Client: The target is a DUF3024 domain-containing protein from Saccharospirillum.

Target sequence: MSASVENPVTLPEFVRRQAEHSLARFLEHRRRGIELTGQLYKTALVIQQTTPHPLTRETVTLPIALLNWHEDRWRLYFRGTRGRWLRVPDSPELSRPEPLLDAVYDDQLGIFWRQ

Starting binder sequence: EEEEEEDEEEIFRKLVRILLSARKMGNIARAKVAVVLIYDYLFDDDEEDSANEILKEFVDDGEDDDFDEPFQNNWDLFFKIIEKKEKKKKKKKQ

A model of the two together, with the target as the first chain:
């Protein structure tokens, strides 16, 4: 599509297509997204968790992870207790997002999923 | 059973307990996360330069594999800093 109306995406097209493909496989392959969704906006992949609220029983959708493309690498962030995005310590900066998405899903440190 | 009416939660105390538990278990990665969370809780956006200077000694972005030695040697300093800062935040809220 040559009509980049408003240039809403700053990713190189190849990177954007990789990110979209990787996200789709992540959401489909791991589990039918029991409560995970994701979206690509500009240079960021945002992963969201949807959970029922314990009191109202309404579903709540909260962002739990962010992958941002910066200087030709993806960087992984988690949410702190004040709702700010924080870099995951010692997380690698990678040209492909899949290992970072795997880290979100595995959540070995217990920092992404909300209960 | 989750009682949500506790003391309006001392988030700081919970984060410190997480950090101390991670140190006791030798879980360096979890300790680093706890440090980042404590730092995020204590310092506002306009204090970020001062806090970043402190954090460079604990949560470095270098690839040095020997991170654990400096990390351990700086714990006394880290706890002095965060206790002093938490004390200031409590006084301002009064």
């Amino acid at each position: 599509m040559s009509a980049s109306v408003e240039n809403p995406v700053t990713l190189p097209e190849f990177v954007r297509r990789q990110a979209e493909h990787s996200l789709a496989r992540f959401l489909e392959h791991r589990r039918r997204g029991i409560e995970l969704t994701g979206q690509l906006y500009k240079t960021a992949l945002v992963i969201q968790q949807t959970t029922p609220h314990p009191l109202t029983r309404e579903t709540v959708t909260l962002p739990i992870a962010l992958l941002n493309w910066h200087e030709d690498r993806w960087r992984l962030y988690f949410r702190g207790t004040r709702g700010r995005w924080l870099r995951v310590p010692d997380s690698p900066e990678l040209s492909r997002p899949e290992p970072l998405l795997d880290a979100v899903y595995d959540d070995q440190l217990g920092i992404f999923w909300r209960q | 059973e989750e009682e949500e009416e506790e003391d309006e939660e001392e988030i700081f105390r919970k984060l410190v307990r997480i950090l101390l538990s991670a140190r006791k278990m030798g879980n360096i990665a979890r300790a680093k996360v706890a440090v980042v969370l404590i730092y995020d809780y204590l310092f506002d956006d306009d204090e970020e330069d001062s806090a970043n200077e402190i954090l460079k000694e604990f949560v470095d972005d270098g690839e040095d594999d020997d991170f654990d030695e400096p990390f351990q040697n700086n714990w006394d300093l880290f706890f002095k800093i965060i206790e002093k800062k938490e004390k200031k935040k409590k006084k301002k809220k009064q």

Consultant: All structures and binding outcomes here come from computer prediction, not laboratory measurement.

Client: Do K32F, V33M and D40Q leave the binder's predicted affinity intact?

Consultant: No, it drops sharply. In the starting design, our first reference, these helix 2 residues all meet the target: K32 forms a salt bridge with D90, V33 rests against F78, P89 and I111, and D40 pairs with R84. Removing both charge pairs may be costly, but the variant cannot be placed reliably, so its contacts are unknown.

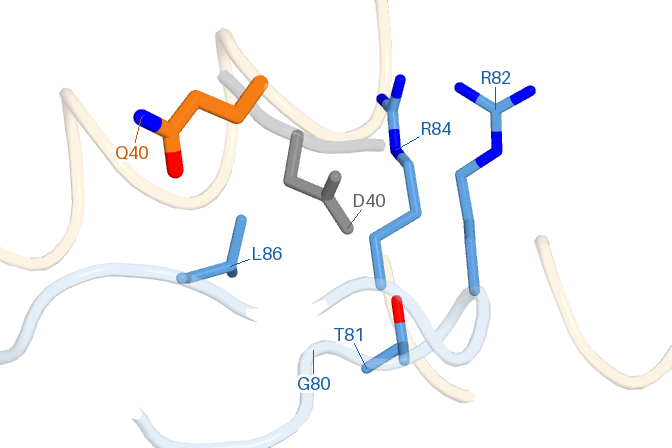
D40Q overlaid on the reference pose near target R82, R84 and L86, with the old side chain gray, the new one orange and target residues blue. Here and below, any dashes link polar atoms that lie close in one sampled model; a bond that most other predictions lack is treated as absent in the text.

Client: Do I18R, A29Q and Y41H favour binding or disfavour it?

Consultant: They favour it in the model, and this variant becomes the reference. On helix 1, I18 had no lasting contact, whereas R18 hydrogen-bonds to the target backbone at L109 and G110. On helix 2, Q29 keeps alanine's contact with target L109, reaches D90 and bonds to the backbone of P89. H41 bonds to target T81, which tyrosine only grazed. Exposed loop backbone plausibly suits these polar side chains, though none can be credited alone.

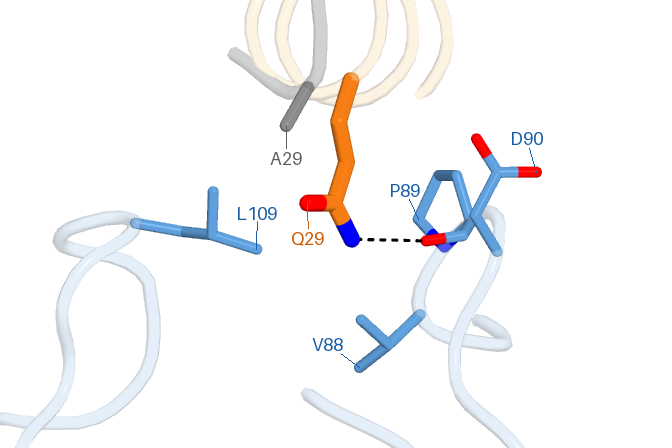
A29Q beside target P89, D90 and L109.

Client: Is predicted binding better after D44N, E57K and D66K, or not?

Consultant: Better, yes, so all three carry forward. The binder's loop residue 44 loses its salt bridge to target R82, while E8 on helix 1 gains one. Positions 57 and 66 stay clear of the target. A less negative binder might help, but the contacts don't explain the gain.

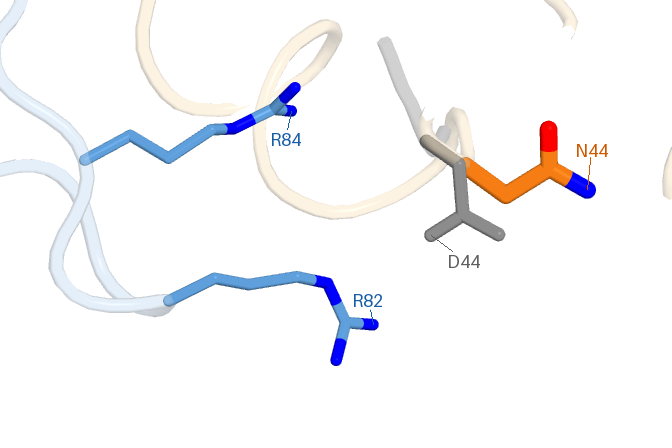
D44N near target R82 and R84.

Client: Is the L15E, D40E, E63D variant predicted to bind more tightly than the reference?

Consultant: No, much less tightly. The longer E40 bonds to the backbone of target T81 but loses aspartate's salt bridge with R84, suggesting that reach matters as well as charge. Binder residues 15 and 41 also lose their contacts with T81, while loop position 63 no longer sits near the like-charged target D90.

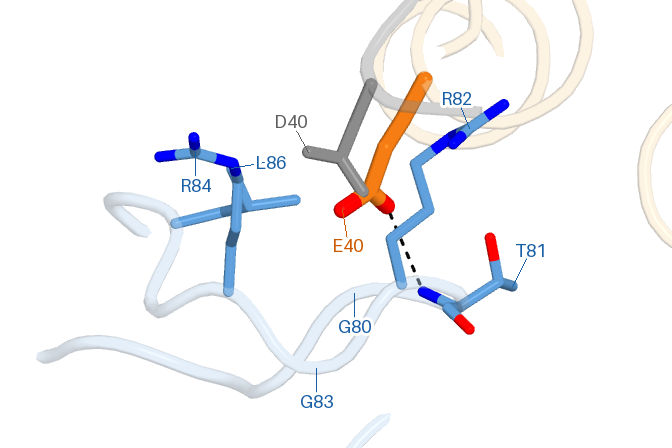
D40E among target G80, T81, R82 and R84.

Client: If R18Q, Q29R and D40E were the only differences from the reference, would binding remain the same?

Consultant: No, it is expected to decrease greatly. R29 reproduces glutamine's contacts, but Q18 loses the bonds to target L109 and G110. E40 hydrogen-bonds along the target backbone from T81 to R84, yet again lacks the R84 salt bridge. The extra bonds apparently cannot offset the losses.

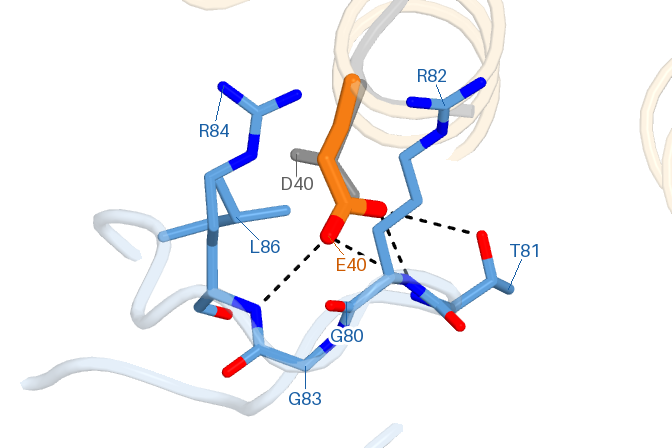
D40E alongside the target stretch from G80 to R84.

Client: Is binding preserved, improved or reduced following L37I, D45N and E48R?

Consultant: Preserved, by prediction, and the reference stays. On helix 2, isoleucine meets target F78 as leucine did, keeping a nonpolar contact with the ring. The binder's loop residue 45 gives up its salt bridge to target R84, so that pairing seems dispensable here. Position 48 remains unengaged.

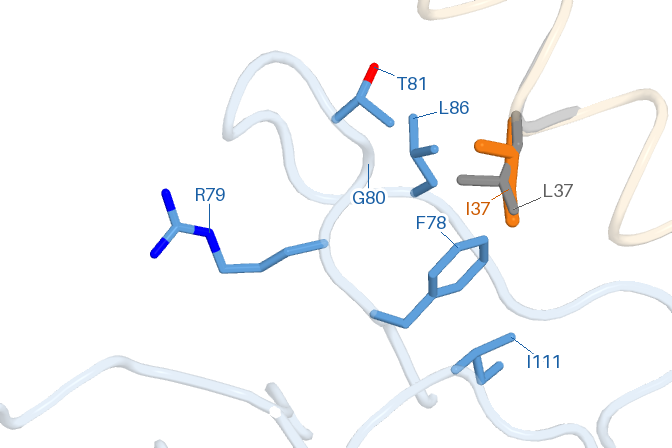
L37I next to target F78 and G80.

Client: Does affinity stay intact with H41L, E48K and V59N?

Consultant: No, modelled affinity falls steeply. L41 retains the main-chain bond to target R82, but its nonpolar side chain cannot hydrogen-bond to T81, and binder L15 loses contact there too. Positions 48 and 59, on helix 3, engage the target in neither design. The changes around T81 may contribute, though they need not explain the whole drop.

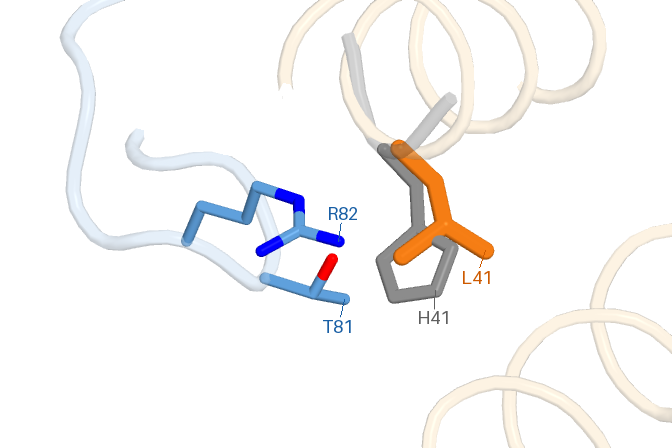
H41L beside target T81 and R82.

Client: Would Q29W, V33K and H41Y help binding or hinder it?

Consultant: Hinder it badly, the prediction says. In the reference, Q29 bonds to the backbone of target P89, V33 lies against that proline and H41 bonds to T81. A bulky ring at 29 or a charge on the nonpolar surface at 33 could be disruptive, but no dependable binding geometry emerges to show which.

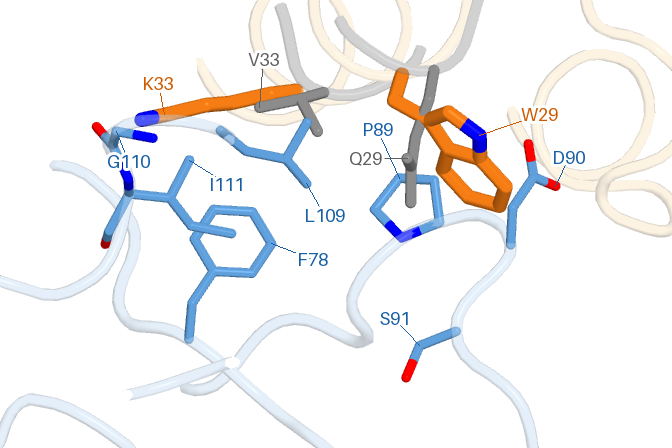
Q29W and V33K overlaid on the reference pose near target F78, P89, D90 and L109.

Client: Is binding any better after R30N, L37V and H41F?

Consultant: It isn't; it is predicted to be far worse. On helix 2, the short N30 loses arginine's bond to the backbone of target Q108 and only brushes L109. V37 still meets target F78, while F41 leans on R82 without bonding to T81. Binder R18 also loses its bond to G110, so a looser hold on that target loop may contribute.

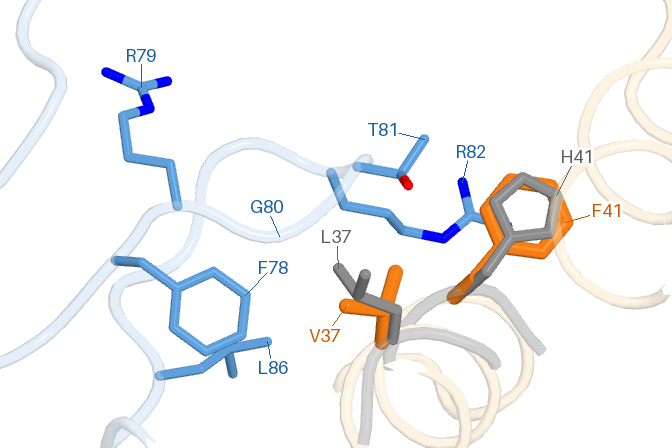
L37V and H41F near target F78, T81 and R82.

Client: Does the Q29G, L37A, D40I variant hold the target more tightly than the reference?

Consultant: No, its computed binding is far weaker. These substitutions remove the side chains that bonded to target P89, covered F78 and paired with R84, and glycine may also destabilize helix 2. The variant's placement is too uncertain to assign new contacts or separate these effects.

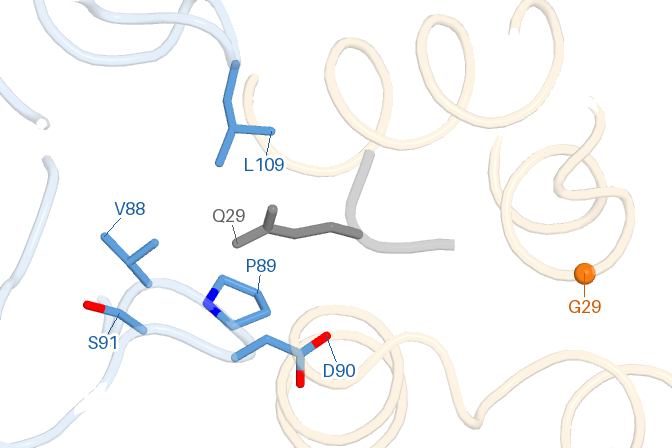
Q29G overlaid on the reference pose near target P89, D90 and L109.

Client: With only I11T, R30K and Y39I changed, would binding remain the same?

Consultant: No, predicted binding increases, making this the new reference. T11 on helix 1 still touches target T81. K30 drops the bond to target Q108 but stays against L109, so a long side chain may suffice there. Position 39 remains out of contact. Binder N44 gains a hydrogen bond to target R82, while E8's salt bridge, L15's packing and H41's bond to T81 all lapse. That bond is evidently not essential, and the contacts leave the gain unexplained.

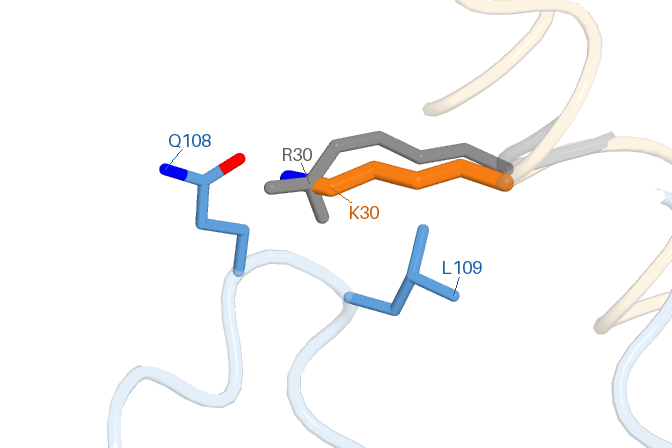
R30K beside target Q108 and L109.

Client: Do E8D, F43E and E86L preserve, improve or reduce binding?

Consultant: They reduce it in the model. In the binder's loop, F43 bonded through its main chain to target R82 and R84. E43 trades those bonds for a salt bridge to R82, while neighbouring N44 and D45 lose their interactions. The loop's shape may matter more than an added charge pair. Positions 8 and 86 are not engaged.

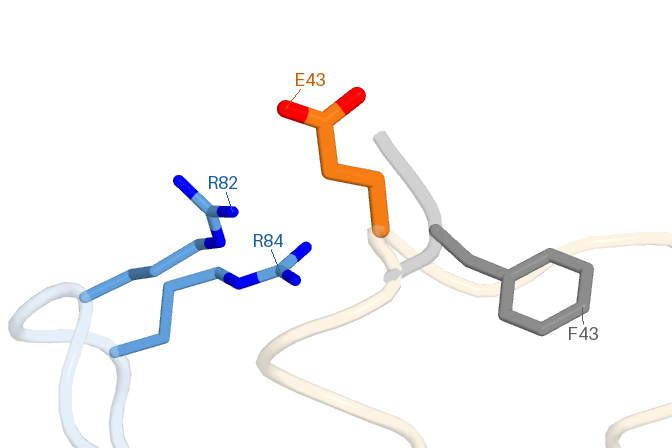
F43E near target R82 and R84.

Client: Do T11V, L15I and L37Y leave affinity intact?

Consultant: No, predicted affinity drops. V11 still contacts target T81, and residue 15 still only skims it. Y37 keeps leucine's contacts with target F78 and G80 and extends to T81 and I111, while binder H41 regains its bond to T81. The ring may be too bulky, but the contacts show no clear cause.

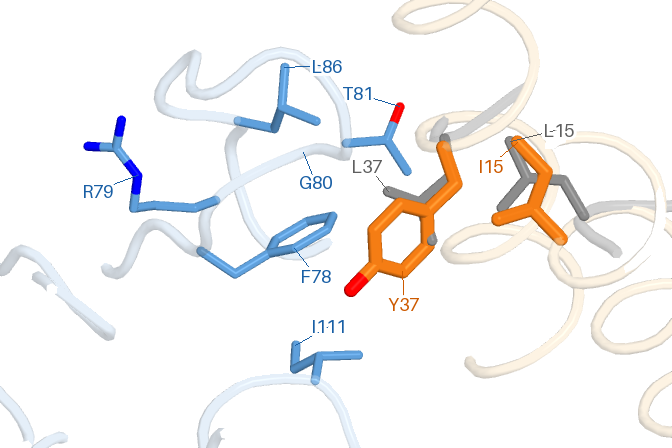
L37Y and L15I around target F78, G80, T81 and I111.

Client: Do E1S, E8D and S50Q favour binding or disfavour it?

Consultant: Neither, it seems from the prediction, so the reference is unchanged. These positions, at the N-terminus and on helices 1 and 3, have no persistent target contact before or after. Binder K89 no longer sits near the like-charged target R82, with no evident benefit.

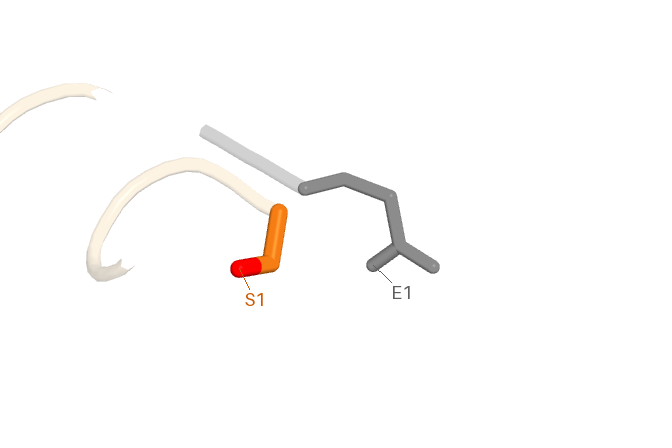
E1S, with no target residue close enough to be drawn.

Client: Is predicted binding better with H41F, D45Q and G62K, or not?

Consultant: No, it's worse. F41 lies against target R82, which histidine only grazed, Q45 loses the salt bridge to R84, and loop position 62 stays clear. The binder shifts: E8 pairs with R82, but D40 and F43 lose their main-chain bonds to R84, and N44 releases R82. Since D45N was tolerated, this wider rearrangement seems a likelier cause than the lost charge.

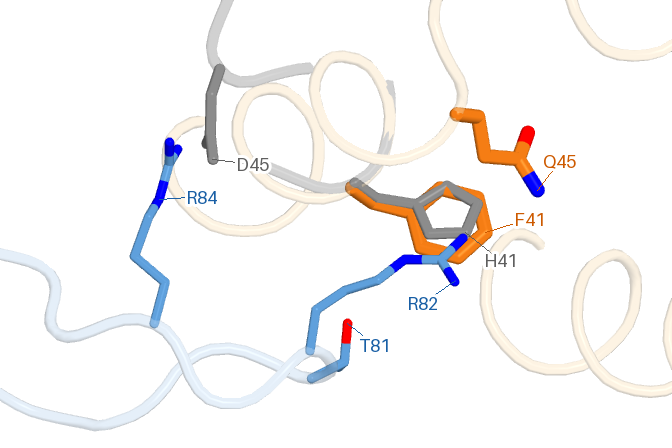
H41F and D45Q near target T81, R82 and R84.

Client: Does the R18K, L37Y, V59Q variant bind more tightly than the reference?

Consultant: No, far less tightly by prediction. K18 keeps the charge but loses the bonds to target L109 and G110, suggesting that arginine's broad hydrogen-bonding head matters. Y37 again spreads to target T81 and I111, and Q59 only brushes P89, where valine sat snugly. This drop exceeds that of the earlier L37Y variant, which points toward position 18 or 59.

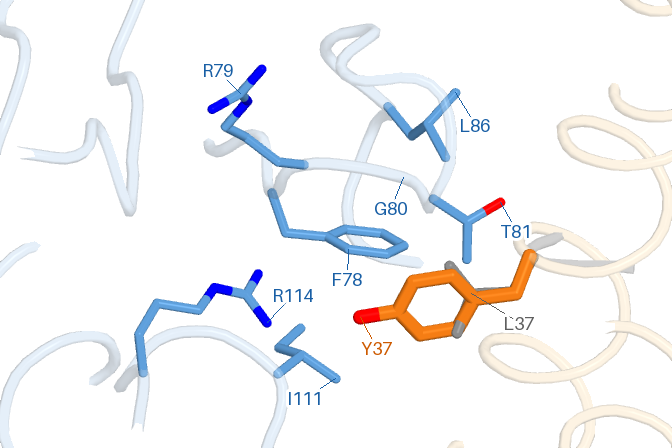
L37Y among target F78, G80, T81 and I111.

Client: If L15D, R18F and V33A were the only differences, would binding hold steady?

Consultant: No, a large decrease is predicted. F18 lies against target L109, G110 and I111, but cannot donate arginine's hydrogen bonds. The smaller A33 keeps target P89 and loses F78. D15 forms a salt bridge with target R114 and binder E48 pairs with R84, yet D40 and F43 lose their main-chain bonds to R84. The new charge pairs apparently do not compensate.

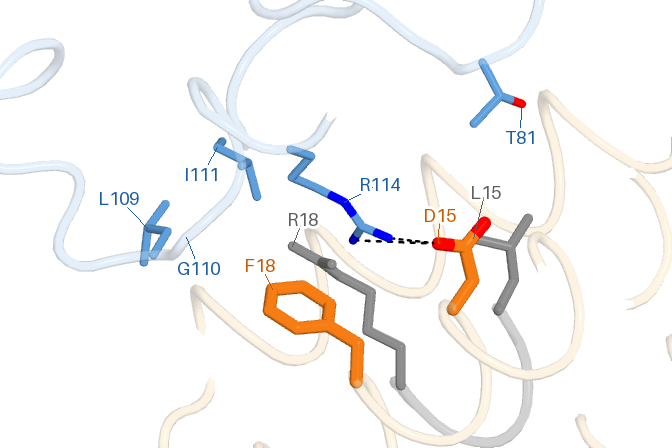
R18F and L15D near target L109, G110, I111 and R114.

Client: Is binding preserved, improved or reduced following L37R, D40I and D45G?

Consultant: Greatly reduced, in the model. R37 introduces a charge where leucine met target F78 and G80, while I40 and G45 remove the acids that paired with R84. Both changes plausibly clash with the local chemistry, though no trustworthy pose is available to confirm it.

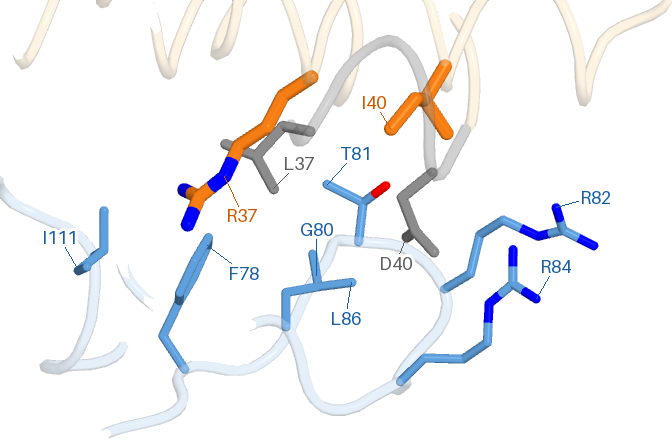
D40I and L37R overlaid on the reference pose near target F78, G80, R82 and R84.

Client: Which design is best overall?

Consultant: The one combining I18R, A29Q and Y41H with D44N, E57K and D66K, then I11T, R30K and Y39I. Its predicted binding is far better than the starting design's, and its interface is modelled with confidence.

Final binder sequence: EEEEEEDEEETFRKLVRRLLSARKMGNIQKAKVAVVLIIDHLFNDDEEDSANEILKKFVDDGEDDKFDEPFQNNWDLFFKIIEKKEKKKKKKKQ

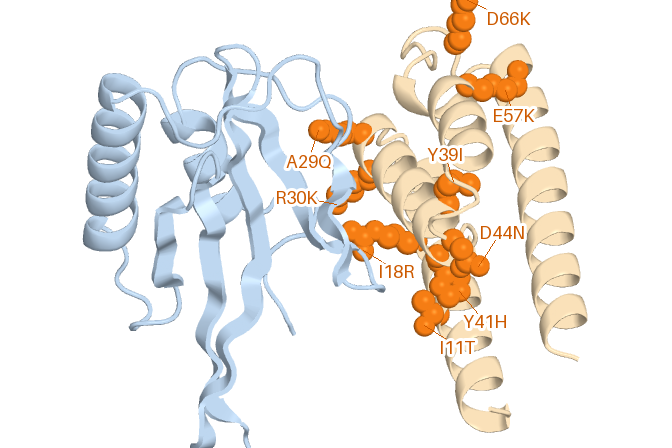
The final complex, with the target pale blue, the binder pale orange and side chains that differ from the start as orange spheres.

Client: What does this target want from a binder?

Consultant: The predictions favour a nonpolar centre flanked by well-placed polar groups, although grouped substitutions leave individual roles uncertain. Binder V33, V36 and L37 cover target F78 and the surface around L86 and P89, with V59 also against P89. Medium aliphatic side chains suit this centre, and isoleucine appears acceptable at 37.

On one flank, the models favour binder R18 bonding to the target backbone at L109 and G110, Q29 bonding to that of P89, lysine or arginine at 30 against L109, and K32 pairing with D90. On the other, they favour aspartate at 40 for target R84, histidine at 41, and a loop that lets F43 and N44 bond to R82.

They disfavour variants that replace R18 or D40, even with the same charge, that put charged or very small residues in the nonpolar centre or tyrosine at 37, or that gain salt bridges at the expense of the main-chain bonds to target R84.